# Changes to a nanobody against a YlxR domain-containing protein

The binder, a nanobody, covers a surface of strands, helices and loops on a YlxR domain-containing protein from Bacillota. This surface mixes arginines and lysines with acidic, polar and hydrophobic side chains. All structures and binding outcomes here are computed, not measured.

Target sequence: MKRKKIPMRMCIGCREMKPKNELIRIVKTPDNNVEIDPTGKKSGRGAYVCKNDKCIEASMKENQLSKALDINVTKEIVSKIKEELSNL

Starting nanobody: QLQLVESGGGLVQAGGSLRLSCTASGSTYNMGWFRQGPGKEREFVAYISRSGRYTYYADSVKGRFTISRDNAKNTLYLQMNSLKSEDTAVYYCAAEINEDDPEMVWGKGTRVTVSS

Predicted complex (target, then binder):
């Protein structure tokens, strides 16, 4: 019998609850760096986005990263993260 | 285990106002409000960062609803003005309990009914 117990997290793009393994984690590290965390093992505040272009695009608008991570994320950092997400 | 208790729901005429409260039994990170209308899936309403500095609203409630929090009281608020019949729903408080891996804990909900 298959046990189904995958933690659910909110996608900051679409605001829907999704299984964590369907999401990409973006982390604010203790040093206040904002970066993609593909393994989910980096320390820091996490925010999650669906692995699709629509949610990735939405998550980069309206200061969504700043809102989720509770820190000012500059446009330069947002652009860098968006480019990196597109290359996954 | 963190517990969230919502209050302030009720019956109100269209155009009226209600203020929802949600008291947490302990410290929380980011918090938000979701709602589930009759025959609908639960949908996002509003979100507020731990510091209270950042807020975000669903388009359907922008300009009418205001989310706020009082961290000294572990309490989240939703001020709902200019209520419409489509705002009729069970409103759920949600809170993130782990900074690194923000799992959400949910309240039991409070019912809001907006009559014409």
């Amino acid at each position: 019998m298959k046990r189904k117990k995958i933690p659910m997290r909110m996608c900051i793009g679409c605001r829907e609850m999704k299984p964590k393994n369907e999401l990409i984690r973006i982390v604010k590290t203790p040093d206040n760096n904002v970066e993609i965390d593909p393994t989910g093992k980096k320390s820091g505040r996490g925010a999650y986005v669906c692995k699709n272009d629509k949610c990735i695009e939405a998550s980069m608008k309206e200061n969504q990263l700043s809102k989720a991570l509770d820190i000012n994320v500059t446009k330069e950092i947002v652009s860098k993260i968006k480019e990196e997400l597109s290359n996954l | 285990q963190l517990q969230l208790v919502e209050s302030g729901g009720g019956l109100v005429q269209a155009g009226g106002s209600l203020r929802l409260s949600c008291t947490a039994s302990g410290s929380t990170y980011n918090m938000g409000w979701f709602r589930q209308g009759p025959g609908k899936e639960r949908e996002f309403v509003a979100y507020i960062s731990r510091s209270g500095r950042y807020t975000y609203y669903a388009d359907s409630v922008k300009g009418r609803f205001t989310i706020s929090r009082d961290n000294a009281k572990n309490t989240l608020y939703l001020q709902m003005n200019s209520l419409k019949s489509e705002d009729t729903a069970v409103y759920y408080c949600a809170a993130e309990i782990n900074e690194d891996d923000p799992e959400m804990v949910w309240g039991k909900g409070t019912r809001v009914t907006v009559s014409s």

Numbering is sequential along each chain and follows no antibody scheme. Each mutant is made from the current lead, initially the starting nanobody.

## S to A at position 51, E to L at position 96

Changing S to A at position 51 and E to L at position 96 yields a binder predicted to grip far less firmly than the current lead. In the lead, S51 hydrogen-bonds to target D70 through its backbone and side chain, and E96 forms a salt bridge with target R45. The mutant cannot be placed reliably, so the lost hydroxyl and charge are only possible causes.

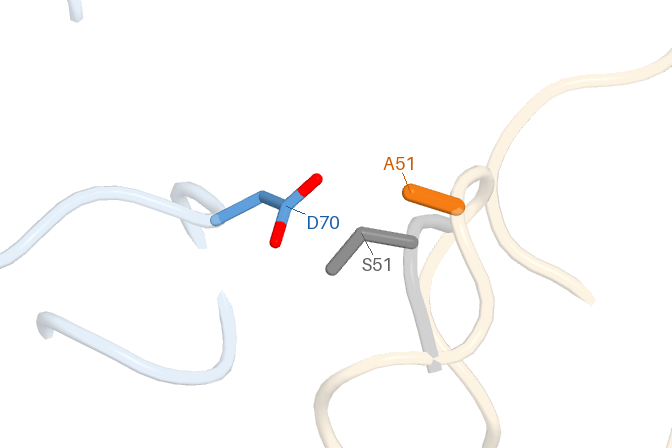
S to A at position 51 beside target D70, with the old side chain gray, the new one orange and target residues blue. In every panel, a dashed line is a polar contact in that particular model; some don't hold up in repeat predictions, and the text doesn't count them.

## Y to A at position 29, D to I at position 101

With Y to A at position 29 and D to I at position 101, interaction is expected to be strongly disfavoured. Binder Y29 only grazes target R45, whereas binder D101 forms salt bridges with target R9 and K20 and hydrogen-bonds to target Y48. Isoleucine can do neither, making it the likelier cause, although the mutant's placement is uncertain.

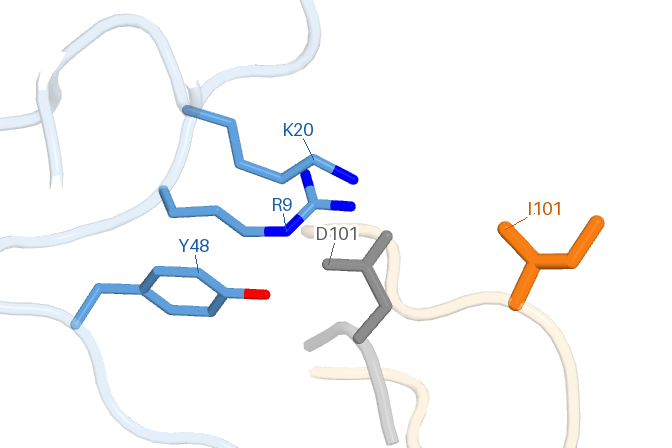
D to I at position 101, laid onto the earlier design's pose, with target R9, K20 and Y48.

## N to I at position 30, E to G at position 99

Changing N to I at position 30 and E to G at position 99 sends predicted binding sharply downward. In the current lead, N30 hydrogen-bonds to the backbone of target A68, and E99 rests against target R45. Isoleucine lacks the amide and glycine may loosen the binder's loop, but no dependable complex emerges to test either idea.

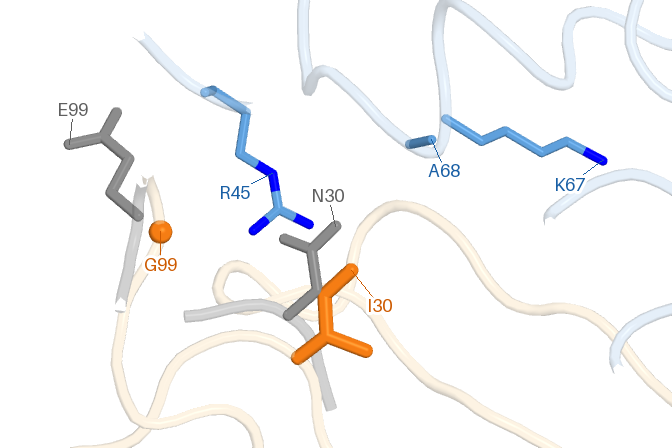
N to I at position 30 and E to G at position 99, with target R45, K67 and A68.

## Y to Q at position 54, E to N at position 99

The mutant with Y to Q at position 54 and E to N at position 99 is predicted to perform on par with the current lead, which is kept. Binder Y54 lies against target S66, K67, D70 and I71, while glutamine only brushes K67 and D70. Binder N99 still meets target R45, but binder N30 and S49 lose their bonds to target A68 and D70. The contacts do not explain why these losses are tolerated.

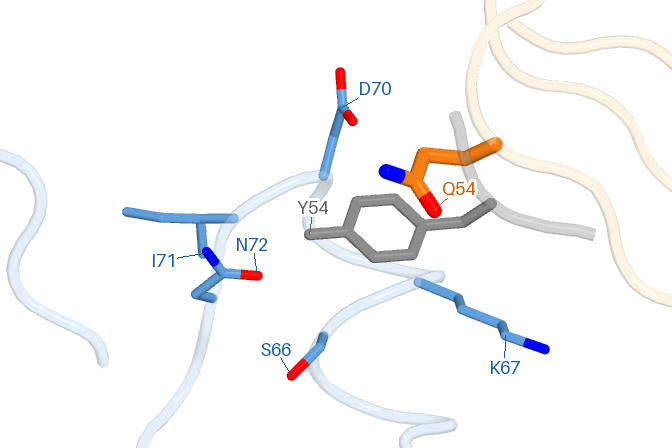
Y to Q at position 54, with target S66, K67, D70 and I71.

## Y to T at position 54, D to N at position 101

The pairing of Y to T at position 54 and D to N at position 101 greatly underperforms the current lead in prediction. Its binding geometry is unresolved. Since the ring at binder position 54 is dispensable in the previous mutant, suspicion falls on the lost charge facing target R9 and K20, though threonine may also contribute.

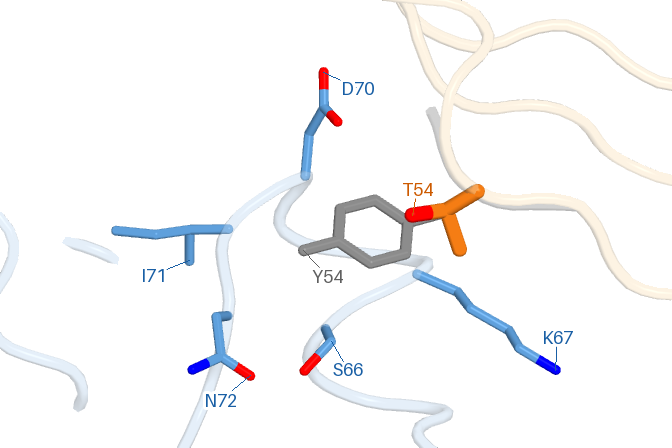
Y to T at position 54, laid onto the earlier design's pose, with target S66, K67, D70 and I71.

## M to A at position 31, E to R at position 99

With M to A at position 31 and E to R at position 99, the nanobody is modelled to bind much like the current lead, and neither change is kept. Position 31 has no persistent target contact either way. Binder R99 still lies against target R45 and hydrogen-bonds to it through its own backbone, while binder T55 loses its bond to target K67. Negative charge at position 99 appears optional.

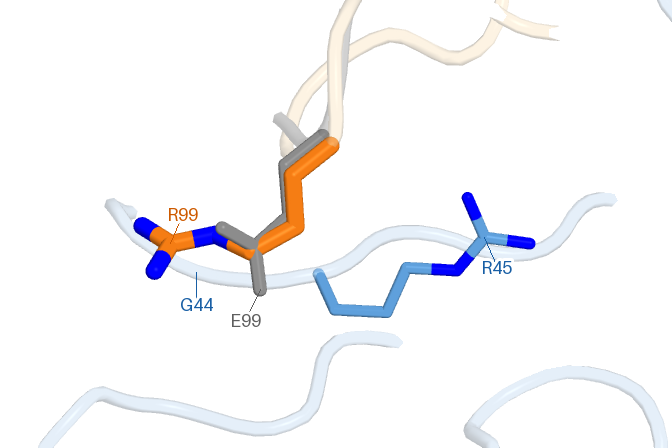
E to R at position 99, with target G44 and R45.

## N to E at position 30, Y to K at position 47

Changing N to E at position 30 and Y to K at position 47 yields a binder predicted to grip less firmly than the current lead. Glutamate cannot donate a hydrogen bond to the backbone of target A68, and lysine may suit hydrophobic target M10 less well than tyrosine does. Both explanations are tentative, as the mutant has no reliable placement.

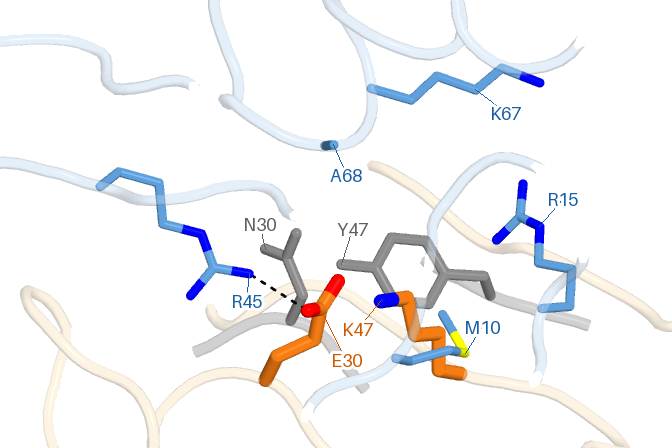
N to E at position 30 and Y to K at position 47, with target M10, R15 and A68.

## Y to H at position 56

With Y to H at position 56, interaction is expected to be strongly favoured, and this mutant becomes the current lead. Like tyrosine, histidine sits against target R15, Q64 and K67 and hydrogen-bonds to Q64, but it also bonds to K67. Its compact ring has nitrogens that can donate and accept hydrogen bonds, which plausibly suits this polar site.

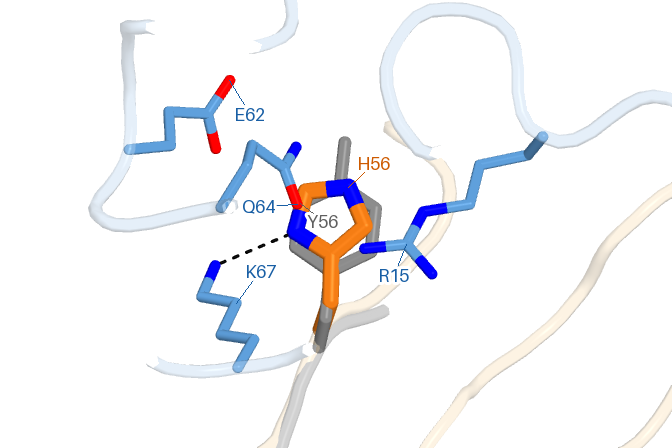
Y to H at position 56, with target R15, E62, Q64 and K67.

## R to E at position 50, H to Y at position 56

Changing R to E at position 50 and H to Y at position 56 leaves predicted binding about level, so the current lead stays. Tyrosine gives up the hydrogen bond to target K67. Binder R50 only skims target D70, whereas E50 forms a salt bridge with target R45 while bringing like charge near D70.

Among other shifts, binder N30 gains a bond to target R45 and binder E96 loses its bridge there. The glutamate may offset the loss of histidine, but it is not tested alone.

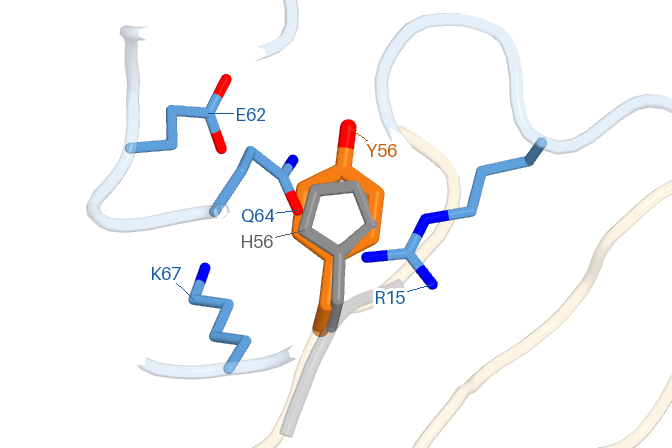
H to Y at position 56, with target R15, E62, Q64 and K67.

## H to L at position 56

The mutant with H to L at position 56 is predicted to perform far worse than the current lead. Leucine retains contact only with target R15, and binder M104 separates from target M10. A nonpolar side chain cannot hydrogen-bond to target Q64 or K67, which probably explains much of the decline.

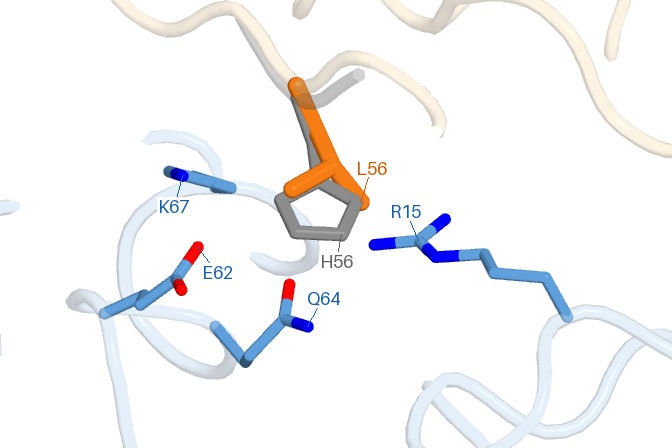
H to L at position 56, with target R15, E62, Q64 and K67.

## Y to Q at position 47, M to F at position 104

The pairing of Y to Q at position 47 and M to F at position 104 outperforms the current lead in prediction and replaces it. Binder position 47 trades contact with target M10 for a hydrogen bond to target R15, and binder F44 now reaches M10. Phenylalanine covers target M10 and M17 as methionine does, perhaps more snugly given its broad, rigid ring. Either change could supply the gain.

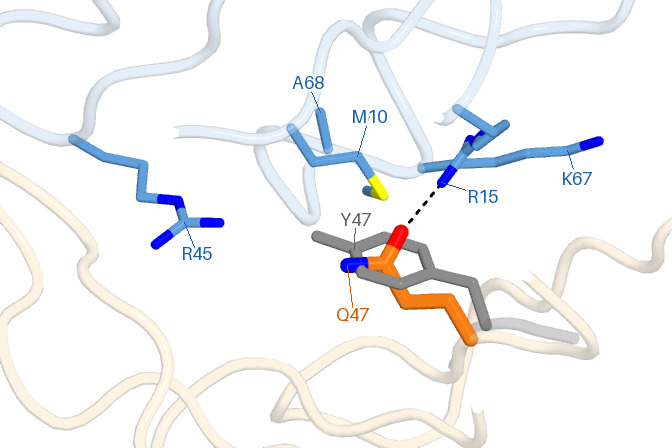
Y to Q at position 47, with target M10 and R15.

## R to L at position 53, Y to R at position 54

With R to L at position 53 and Y to R at position 54, the nanobody is modelled to bind more loosely than the current lead. Position 53 loses a marginal contact with target D70. Binder R54 preserves tyrosine's packing and adds a salt bridge to D70, but drops the hydrogen bond that the lead's Y54 makes to the backbone of target N72. Binder D100 also loses its backbone bond to target G46. These losses may outweigh the new charge pair.

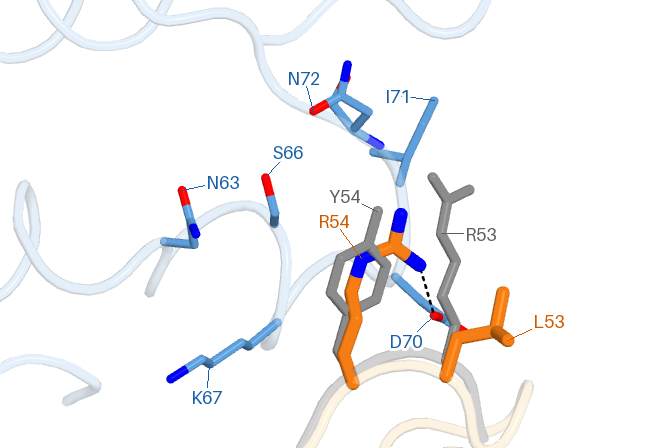
R to L at position 53 and Y to R at position 54, with target K67, D70 and N72.

## R to G at position 50, D to S at position 100

Changing R to G at position 50 and D to S at position 100 yields a binder predicted to grip more firmly, and it becomes the current lead. Where arginine scarcely meets target D70, the glycine backbone hydrogen-bonds to it. Serine keeps aspartate's backbone bonds to target R25 and G46, and its hydroxyl adds bonds to R25 and the backbone of target G44.

The salt bridge with target R45 passes from binder E96 to E99. Smaller residues may fit these target loops more closely, though neither change is isolated.

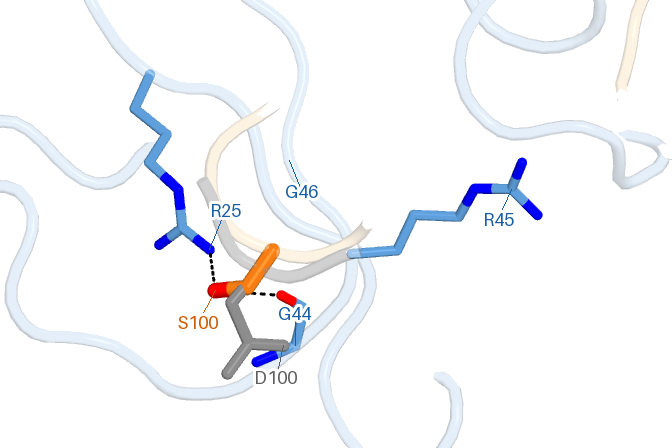
D to S at position 100, with target R25, G44, R45 and G46.

## E to D at position 103

With E to D at position 103, interaction is expected to be essentially unaffected, and the current lead stays. Either acid lies against target R9 and forms a salt bridge with it, suggesting that the difference in length matters little. Binder E96 regains its bridge to target R45, while binder S100 loses its side-chain bond to target R25.

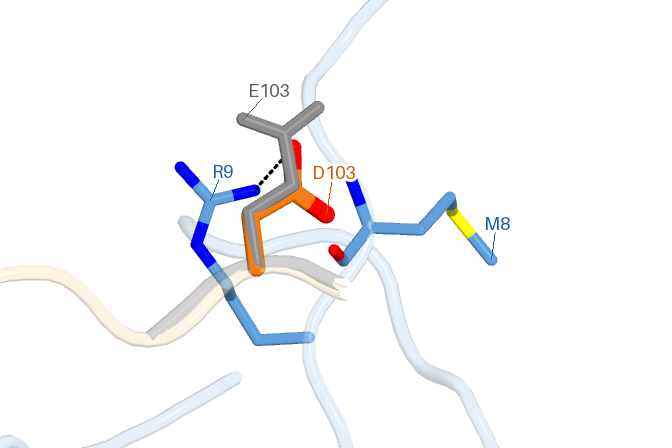
E to D at position 103, with target M8 and R9.

## F to Y at position 104

Changing F to Y at position 104 moves predicted binding in no clear direction, so phenylalanine is retained. Both rings cover target M10 and M17, and the added hydroxyl apparently finds no partner on the target.

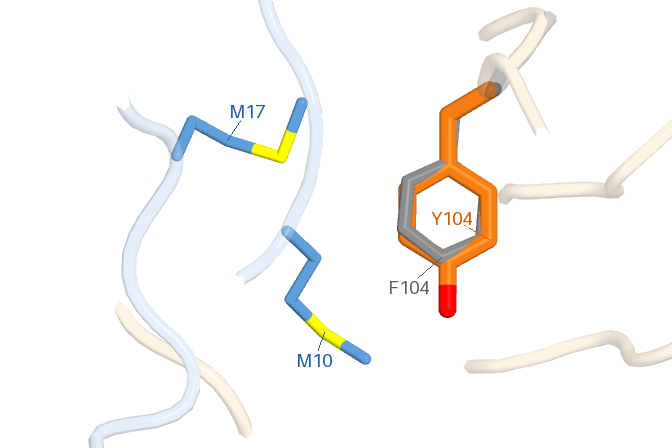
F to Y at position 104, with target M10 and M17.

## Q to Y at position 47, H to Y at position 56

The mutant with Q to Y at position 47 and H to Y at position 56 is predicted to perform worse than the current lead. Restoring the starting tyrosines returns position 47 to target M10 but removes hydrogen bonds to target R15 and K67. This agrees with the earlier preference for histidine and leaves glutamine's own contribution open.

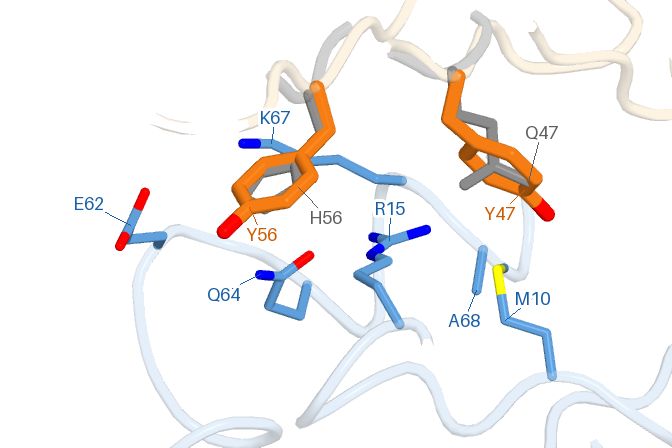
Q to Y at position 47 and H to Y at position 56, with target M10, R15, Q64 and K67.

## The changes carried forward

The best design overall is: QLQLVESGGGLVQAGGSLRLSCTASGSTYNMGWFRQGPGKEREFVAQISGSGRYTHYADSVKGRFTISRDNAKNTLYLQMNSLKSEDTAVYYCAAEINESDPEFVWGKGTRVTVSS

It carries Y to Q at position 47, R to G at position 50, Y to H at position 56, D to S at position 100 and M to F at position 104. Its predicted binding is far better than that of the starting nanobody, and its interface is modelled with confidence.

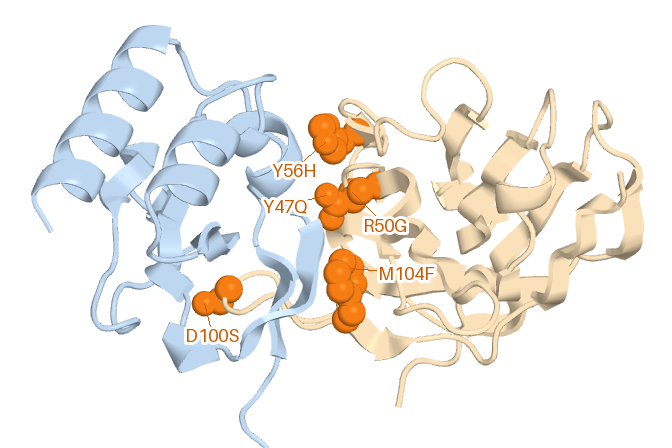
The whole final complex, with the target pale blue, the binder pale orange and side chains that differ from the start as orange spheres.

The predictions most clearly favour histidine at binder position 56, bonding to target Q64 and K67. From paired changes, they also favour aspartate at 101 facing target R9, K20 and Y48, and small residues at 50 and 100, with glycine beside target D70 and serine beside target R25 and G44. Glutamine at 47, facing target R15, is favoured together with an aromatic ring at 104 over target M10 and M17. Either acid serves at 103, and position 99 accepts several polar side chains.

The predictions argue against leucine at 56 and, less directly, against neutralising position 101, stripping the polar groups from 51 and 96 together, or replacing the asparagine at 30 that bonds to the target backbone. An added salt bridge does not by itself ensure a gain. In the models, this target favours well-placed hydrogen bonds, an acidic anchor among its basic residues and hydrophobic cover for its methionines.